# Editing a minibinder against the pathogenicity locus protein

Target (pathogenicity locus protein, possibly a single domain): MKKNIDYELTVAEKQTLKQQKVSQKMLRDYAPDEIAAMLAASPQRSKELHALAEFQSIPSLGIGFAKELMAQGYYSLDELKGRSPVELFDAYEKHCNCWADPCVEDSYRLLTHYIEHRDESKRWWNFTAERKAYREKYGFPPDRPTRAWHETGLFPKMESYKEKLEGK

Starting binder, 65 residues: SLREFLTPLFLKFLYIYGPDPEEQGEPFLPGMLEYVRIVKGVDPEIVKEAREIIEELIKRFMENQ

This is the structural model for those sequences.
Amino acid sequence: MKKNIDYELTVAEKQTLKQQKVSQKMLRDYAPDEIAAMLAASPQRSKELHALAEFQSIPSLGIGFAKELMAQGYYSLDELKGRSPVELFDAYEKHCNCWADPCVEDSYRLLTHYIEHRDESKRWWNFTAERKAYREKYGFPPDRPTRAWHETGLFPKMESYKEKLEGK
Amino acid sequence: SLREFLTPLFLKFLYIYGPDPEEQGEPFLPGMLEYVRIVKGVDPEIVKEAREIIEELIKRFMENQ
């Protein structure tokens, strides 16, 4: 069963898909050029939508993980081929200027594992033991941010999750 | 309070790891508790209360899906 992809489509984009009789589930099957033509989307927006589908296709990784990759300039799995998950995670922490929840590193280990092996059987929590062993032995960069992840604010998407949590 | 700390943390977990019922819930508990131990310490009473709150948040979110 295919994982649901969260695109955060605009009202106009949703209306266009409805007019084209294309479901959001089918959108994942289109290349950026096809997305641009179908939605009259900019090249950048088309790259973003394609990237959201590609990154969220990895089990146990959500829209926030995909958006953080795009914020760092990554729009495809191919661009991440051969990268070290430790280097990617350490760069992420510097990018957001905070030390993050340790399971985020597990997610980068899943990302690089999936890219290399296309192994759909793994989830981020399958990499926790490997991450703990690594960090126990080698630690973190000396310039690791000191601001805690929980001290950062909430993004608008988290408000929609909050509404669901409250039963709205 | 501990709930005021854990609720936004849970929302951040949903954001990063996704709200899919098949892939959330159970694995969130160990991950959030690891974060609790880092930030709030290892006092057994704090960890026990945190576990109960996290389990409640997971149950409520899954029931409202």

The site is largely helical and rich in aromatics. The binder's first helix runs past target Gly62 to Phe65, Asp101, Trp149 and Met158. Its second lies against Trp99, Trp124 and Trp125, near the basic Arg123 and Arg131, and its third meets Tyr161 and Leu165.

Every structure here, and every rise, fall or lack of change in binding, is a computed estimate rather than a measurement.

## 1. K12E+G31M

Computed binding goes down sharply. In helix 1, binder Lys12 hydrogen-bonds to target Thr152 and Gly153 and rests on Met158; glutamate loses these contacts. In helix 2, Met31 gains packing on target Cys103 and Trp124. Charge reversal or added bulk could be responsible.

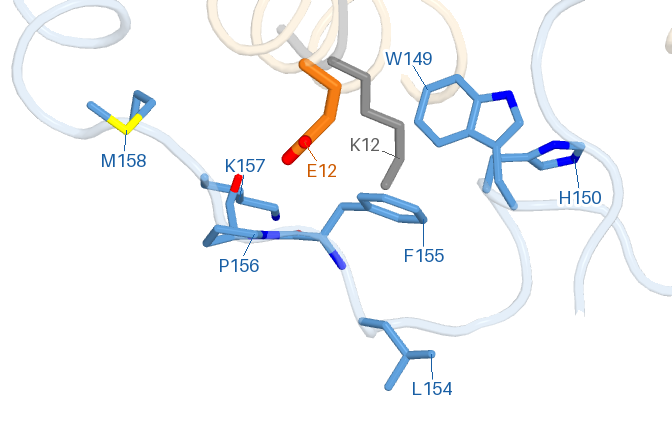
K12E near target Trp149, Phe155 and Met158, with the old side chain gray, the new one orange and target residues blue. Dashes in these pictures mark polar contacts in a single prediction; the text follows the consensus of the predictions, so the two can differ.

## 2. E23R+Y35K

This mutant is expected to be a much weaker binder. Both edits remove helix 2 contacts. Binder Glu23 forms a salt bridge with target Arg123, which arginine would tend to repel. Binder Tyr35 sits among target Trp99, Asp101, Trp149 and His150, whereas lysine only grazes Trp149.

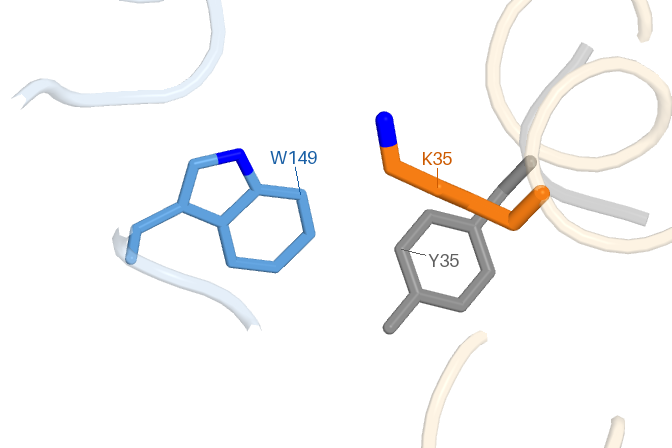
Y35K beside target Trp149, with the old binder overlaid on the new pose.

## 3. F13W+D20E+E34I

Computed binding falls steeply, and no reliable pose emerges. Tryptophan may crowd the space binder Phe13 fills against target Asp101 and Trp149, and isoleucine cannot reproduce binder Glu34's salt bridge to target Arg131. The binder's loop residue Asp20 has little contact to lose.

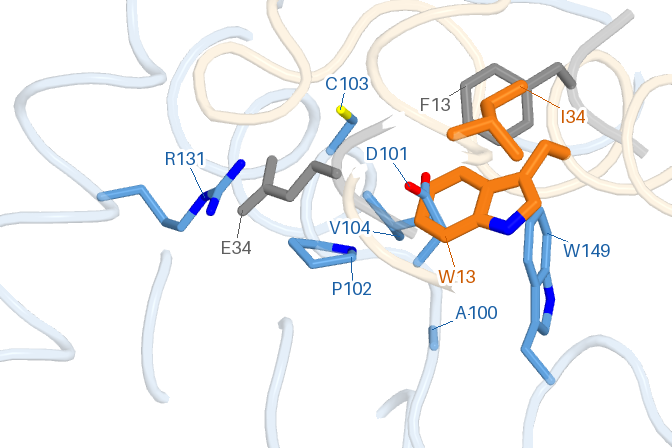
F13W and E34I overlaid on the earlier pose, near target Asp101, Arg131 and Trp149.

## 4. P27V+R60W

The prediction is a weaker binder. Binder Val27 touches target Trp124 and Trp125 just as proline does, and Trp60 in helix 3 adds target Lys164 to its Leu165 contact. A hydrogen bond from binder Glu23 to target Ser60 disappears, but the contacts give no clear explanation.

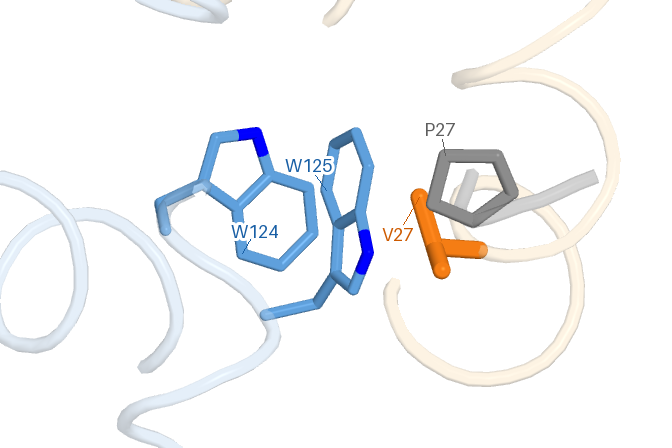
P27V against target Trp124 and Trp125.

## 5. Y15L+F61M

Computed binding drops heavily, leaving the binder's placement uncertain. Binder Tyr15 spans target Ile63, Gly64, Phe155 and Met158, while binder Phe61 covers target Tyr161, Lys164 and Leu165. The replacements are hydrophobic, but may lack the breadth of an aromatic ring.

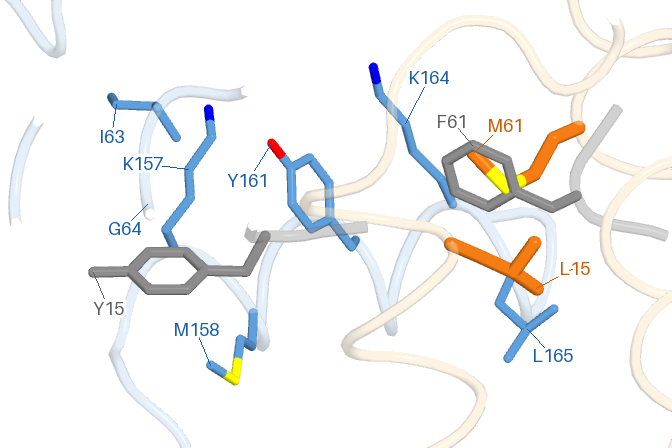
Y15L and F61M overlaid on the earlier pose, near target Ile63, Met158, Tyr161 and Leu165.

## 6. L14K+E34D

A far weaker binder is expected. Binder Lys14 keeps leucine's contact with target Tyr161 but puts a charge at a hydrophobic contact. The shorter Asp34 pairs with target Lys132 instead of Arg131 and leaves Pro102, so preserving charge does not preserve partners.

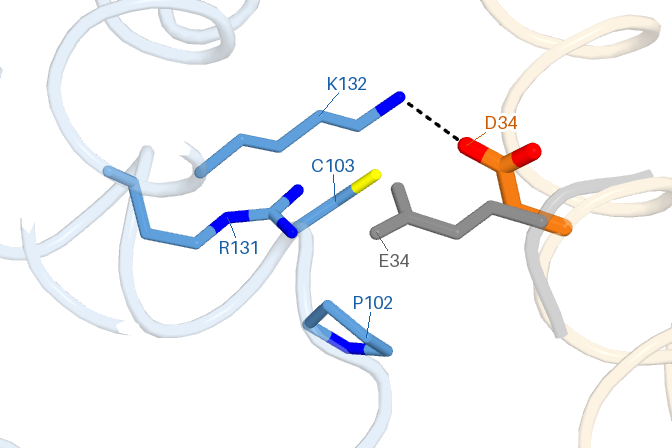
E34D near target Pro102, Arg131 and Lys132.

## 7. P8I+R60K

Computed binding goes up, and this mutant becomes the current lead. Binder Pro8 hardly reaches the target; isoleucine packs against target Phe155 and should suit helix 1 better. Binder Lys60 retains arginine's contact with target Leu165. Meanwhile, binder Lys12 trades its bonds to target Thr152 for a salt bridge with Asp101. Position 8 is the likelier contributor, although neither edit is tested alone.

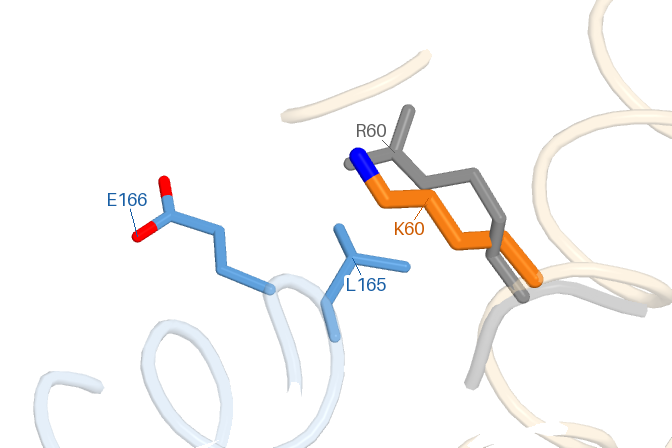
R60K beside target Leu165 and Glu166.

## 8. Y17H+P19G

Computed binding is essentially unchanged, so the current lead stays. At the end of helix 1, histidine keeps tyrosine's packing on target Cys103, Val104 and Trp124 and gains a hydrogen bond to Ser107. In the binder's loop, Gly19 gives up proline's contact with target Tyr161 but bonds to Lys3 and Ser60. Gains and losses may cancel.

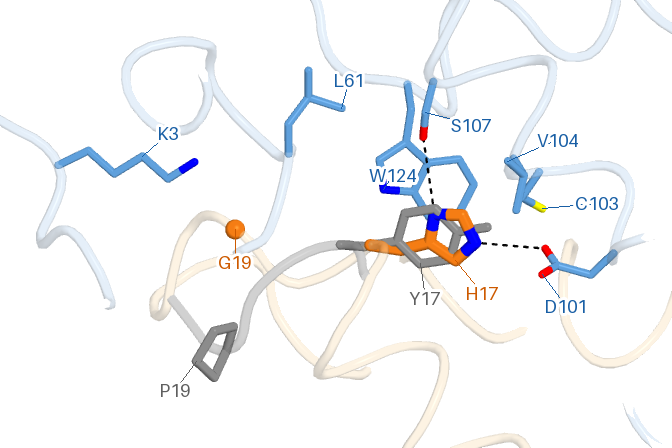
Y17H and P19G with target Lys3, Asp101, Ser107 and Trp124.

## 9. L11I+Y15E+I16T

With these helix 1 edits, computed binding goes down. Binder Glu15 keeps backbone bonding but loses all of tyrosine's packing, including that on target Met158 and Tyr161. Binder Ile11 shifts off target Met158 and Lys162 toward Pro156 and Leu165, and Thr16 packs on target Phe65 instead of Gly64. Backbone bonds apparently cannot make up for the altered packing.

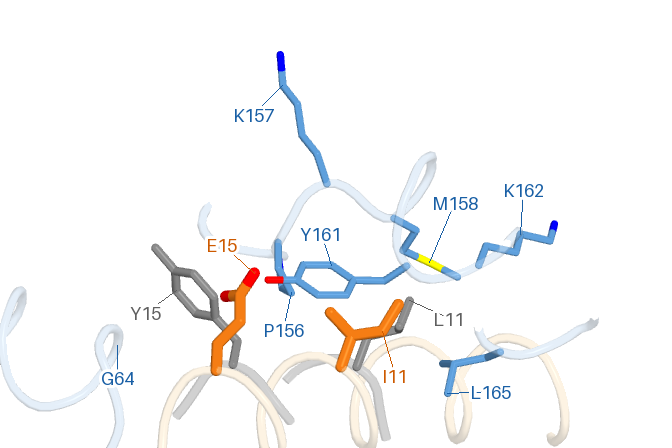
Y15E and L11I near target Gly64, Met158, Tyr161 and Leu165.

## 10. L9F+Y17H+F28I

This mutant is expected to be a stronger binder and takes over as the current lead. Binder Leu9 only brushes target Trp149, while the larger phenylalanine packs on both Trp149 and Asp101. Binder His17 loses tyrosine's bonds to target Asp101 and Val104 but bonds to Ser107. Binder position 28 goes from marginal contact to none that persists. Since Y17H also appears in a neutral mutant, Phe9 is a plausible, unproven source of the gain.

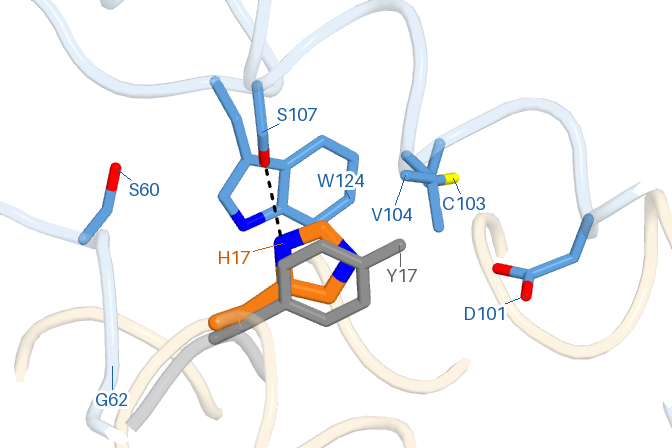
Y17H among target Asp101, Cys103, Ser107 and Trp124.

## 11. L11I+H17G+F61Y

Computed binding goes down by a wide margin, with no trustworthy pose. Glycine removes the binder side chain that reaches target Cys103, Ser107 and Trp124. Isoleucine's branching and tyrosine's hydroxyl may also disturb binder positions 11 and 61, which both lie against target Tyr161 and Leu165.

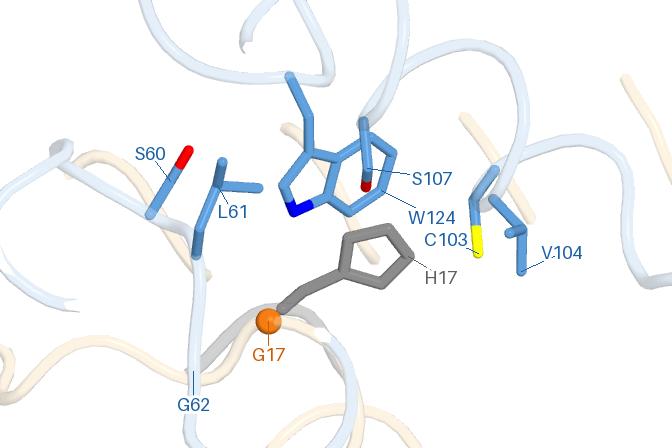
H17G overlaid on the earlier pose, near target Cys103, Ser107 and Trp124.

## 12. I8M+E34W+N64S

The expected result is a much weaker binder. Binder Met8 exchanges target Phe155 for His150. Binder Trp34 packs on target Pro102, Arg131 and Lys132 but cannot form a salt bridge. In helix 3, the shorter Ser64 loses asparagine's hydrogen bonds to the backbone of target Lys164 and Leu165. The added bulk seems a poor substitute for these polar interactions.

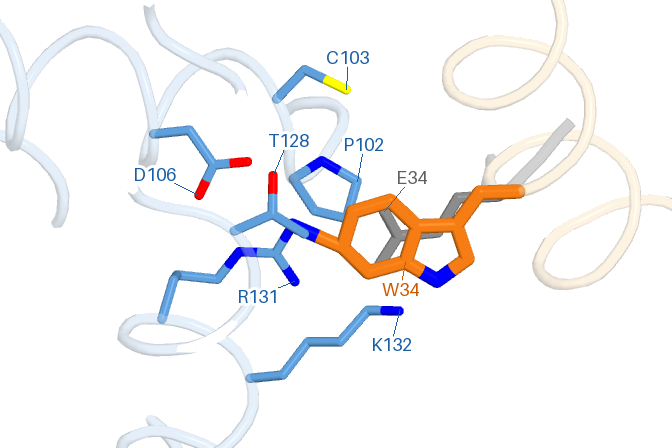
E34W beside target Pro102, Arg131 and Lys132.

## 13. R3E+E52K

Computed binding holds about level, and the edits are not kept. Binder positions 3 and 52, in helices 1 and 3, make no lasting target contact before or after, which probably explains why the paired charge reversals are tolerated.

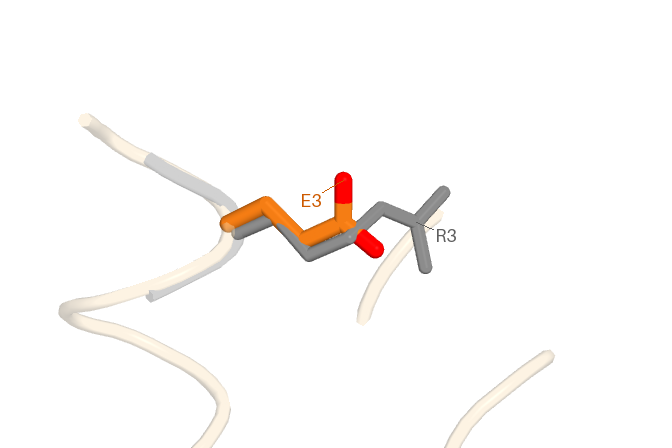
R3E, with no target residue close enough to draw.

## 14. H17E+P27L+K60S

Computed binding declines severely, and the complex cannot be modelled with confidence. Glutamate replaces binder His17's ring against target Trp124 with a negative charge. Leucine may fit less well than binder Pro27 against target Trp124 and Trp125, and binder Ser60 may be too short to reach target Leu165.

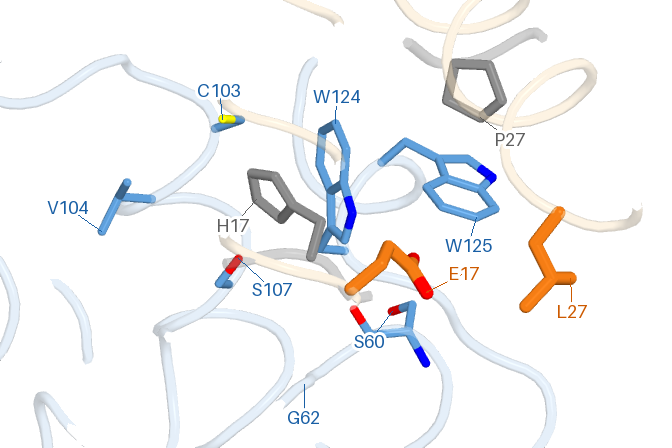
H17E and P27L overlaid on the earlier pose, near target Ser107, Trp124 and Trp125.

## 15. F9Y+Y15K+K60Y

This mutant is expected to bind more weakly. Binder Tyr9 keeps its packing and adds a hydrogen bond to target Asp101. Binder Lys15 forms salt bridges with target Asp6 and Glu8 but loses tyrosine's broad packing, and Tyr60 makes only glancing contact with target Leu165. The new polar bonds apparently do not repay the lost packing.

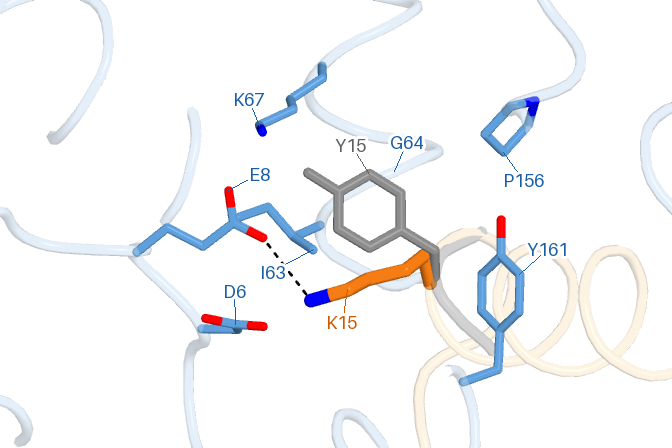
Y15K near target Asp6, Glu8, Ile63 and Tyr161.

## 16. G18I+E23I

Computed binding goes down. Binder Ile23 packs on target Trp125 at the cost of the Arg123 salt bridge. Binder position 18 has little target contact either way, but isoleucine may strain a loop that glycine accommodates easily.

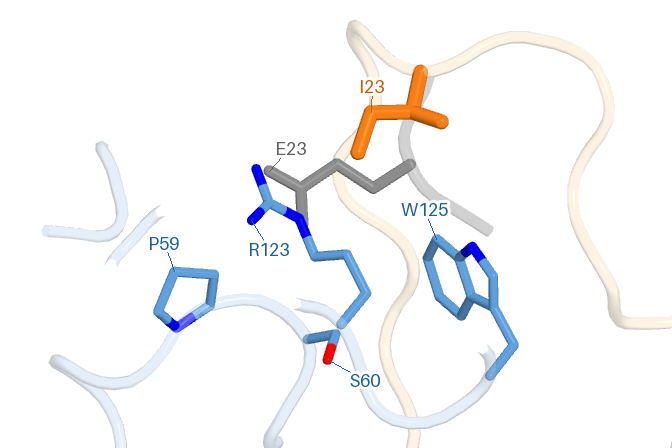
E23I near target Arg123 and Trp125.

## The resulting design

The best design is mutant 10, which carries P8I+L9F+Y17H+F28I+R60K. It has a confidently modelled interface and is expected to be a stronger binder than the start.

Final sequence: SLREFLTIFFLKFLYIHGPDPEEQGEPILPGMLEYVRIVKGVDPEIVKEAREIIEELIKKFMENQ

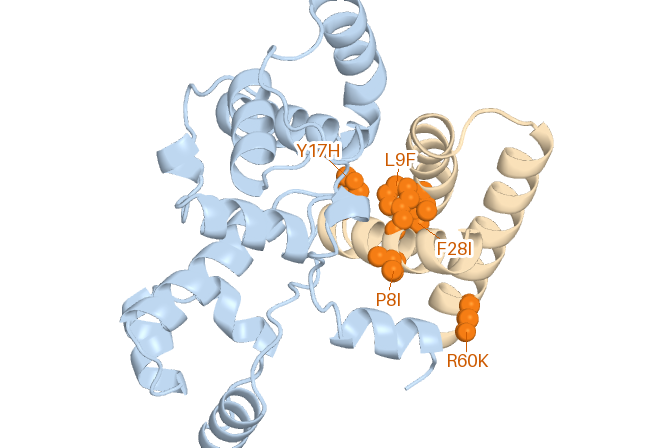
The final complex, with the target pale blue, the binder pale orange and side chains that differ from the start as orange spheres.

## What the predictions favor

Because edits come in groups, these preferences are inferences. In binder helix 1, the predictions favor hydrophobic Ile8 and Phe9 against target Phe155 and Trp149, Lys12 beside target Asp101, and histidine or tyrosine at 17 against target Trp124. Binder Tyr15 appears central: every mutant replacing it has lower computed binding.

In helix 2, they favor Glu23 and Glu34 opposite target Arg123 and Arg131, compact Pro27 against target Trp124 and Trp125, and aromatic Tyr35 among target Trp99, Trp149 and His150. Around target Tyr161 and Leu165, they favor binder Leu11, Leu14 and Phe61, a long basic side chain at 60, and Asn64 for bonding to the target backbone.

Avoid exchanging these aromatic rings for charges, or shortening, neutralizing or reversing the two glutamates. A newly gained contact is no guarantee of higher computed binding when an existing one is lost.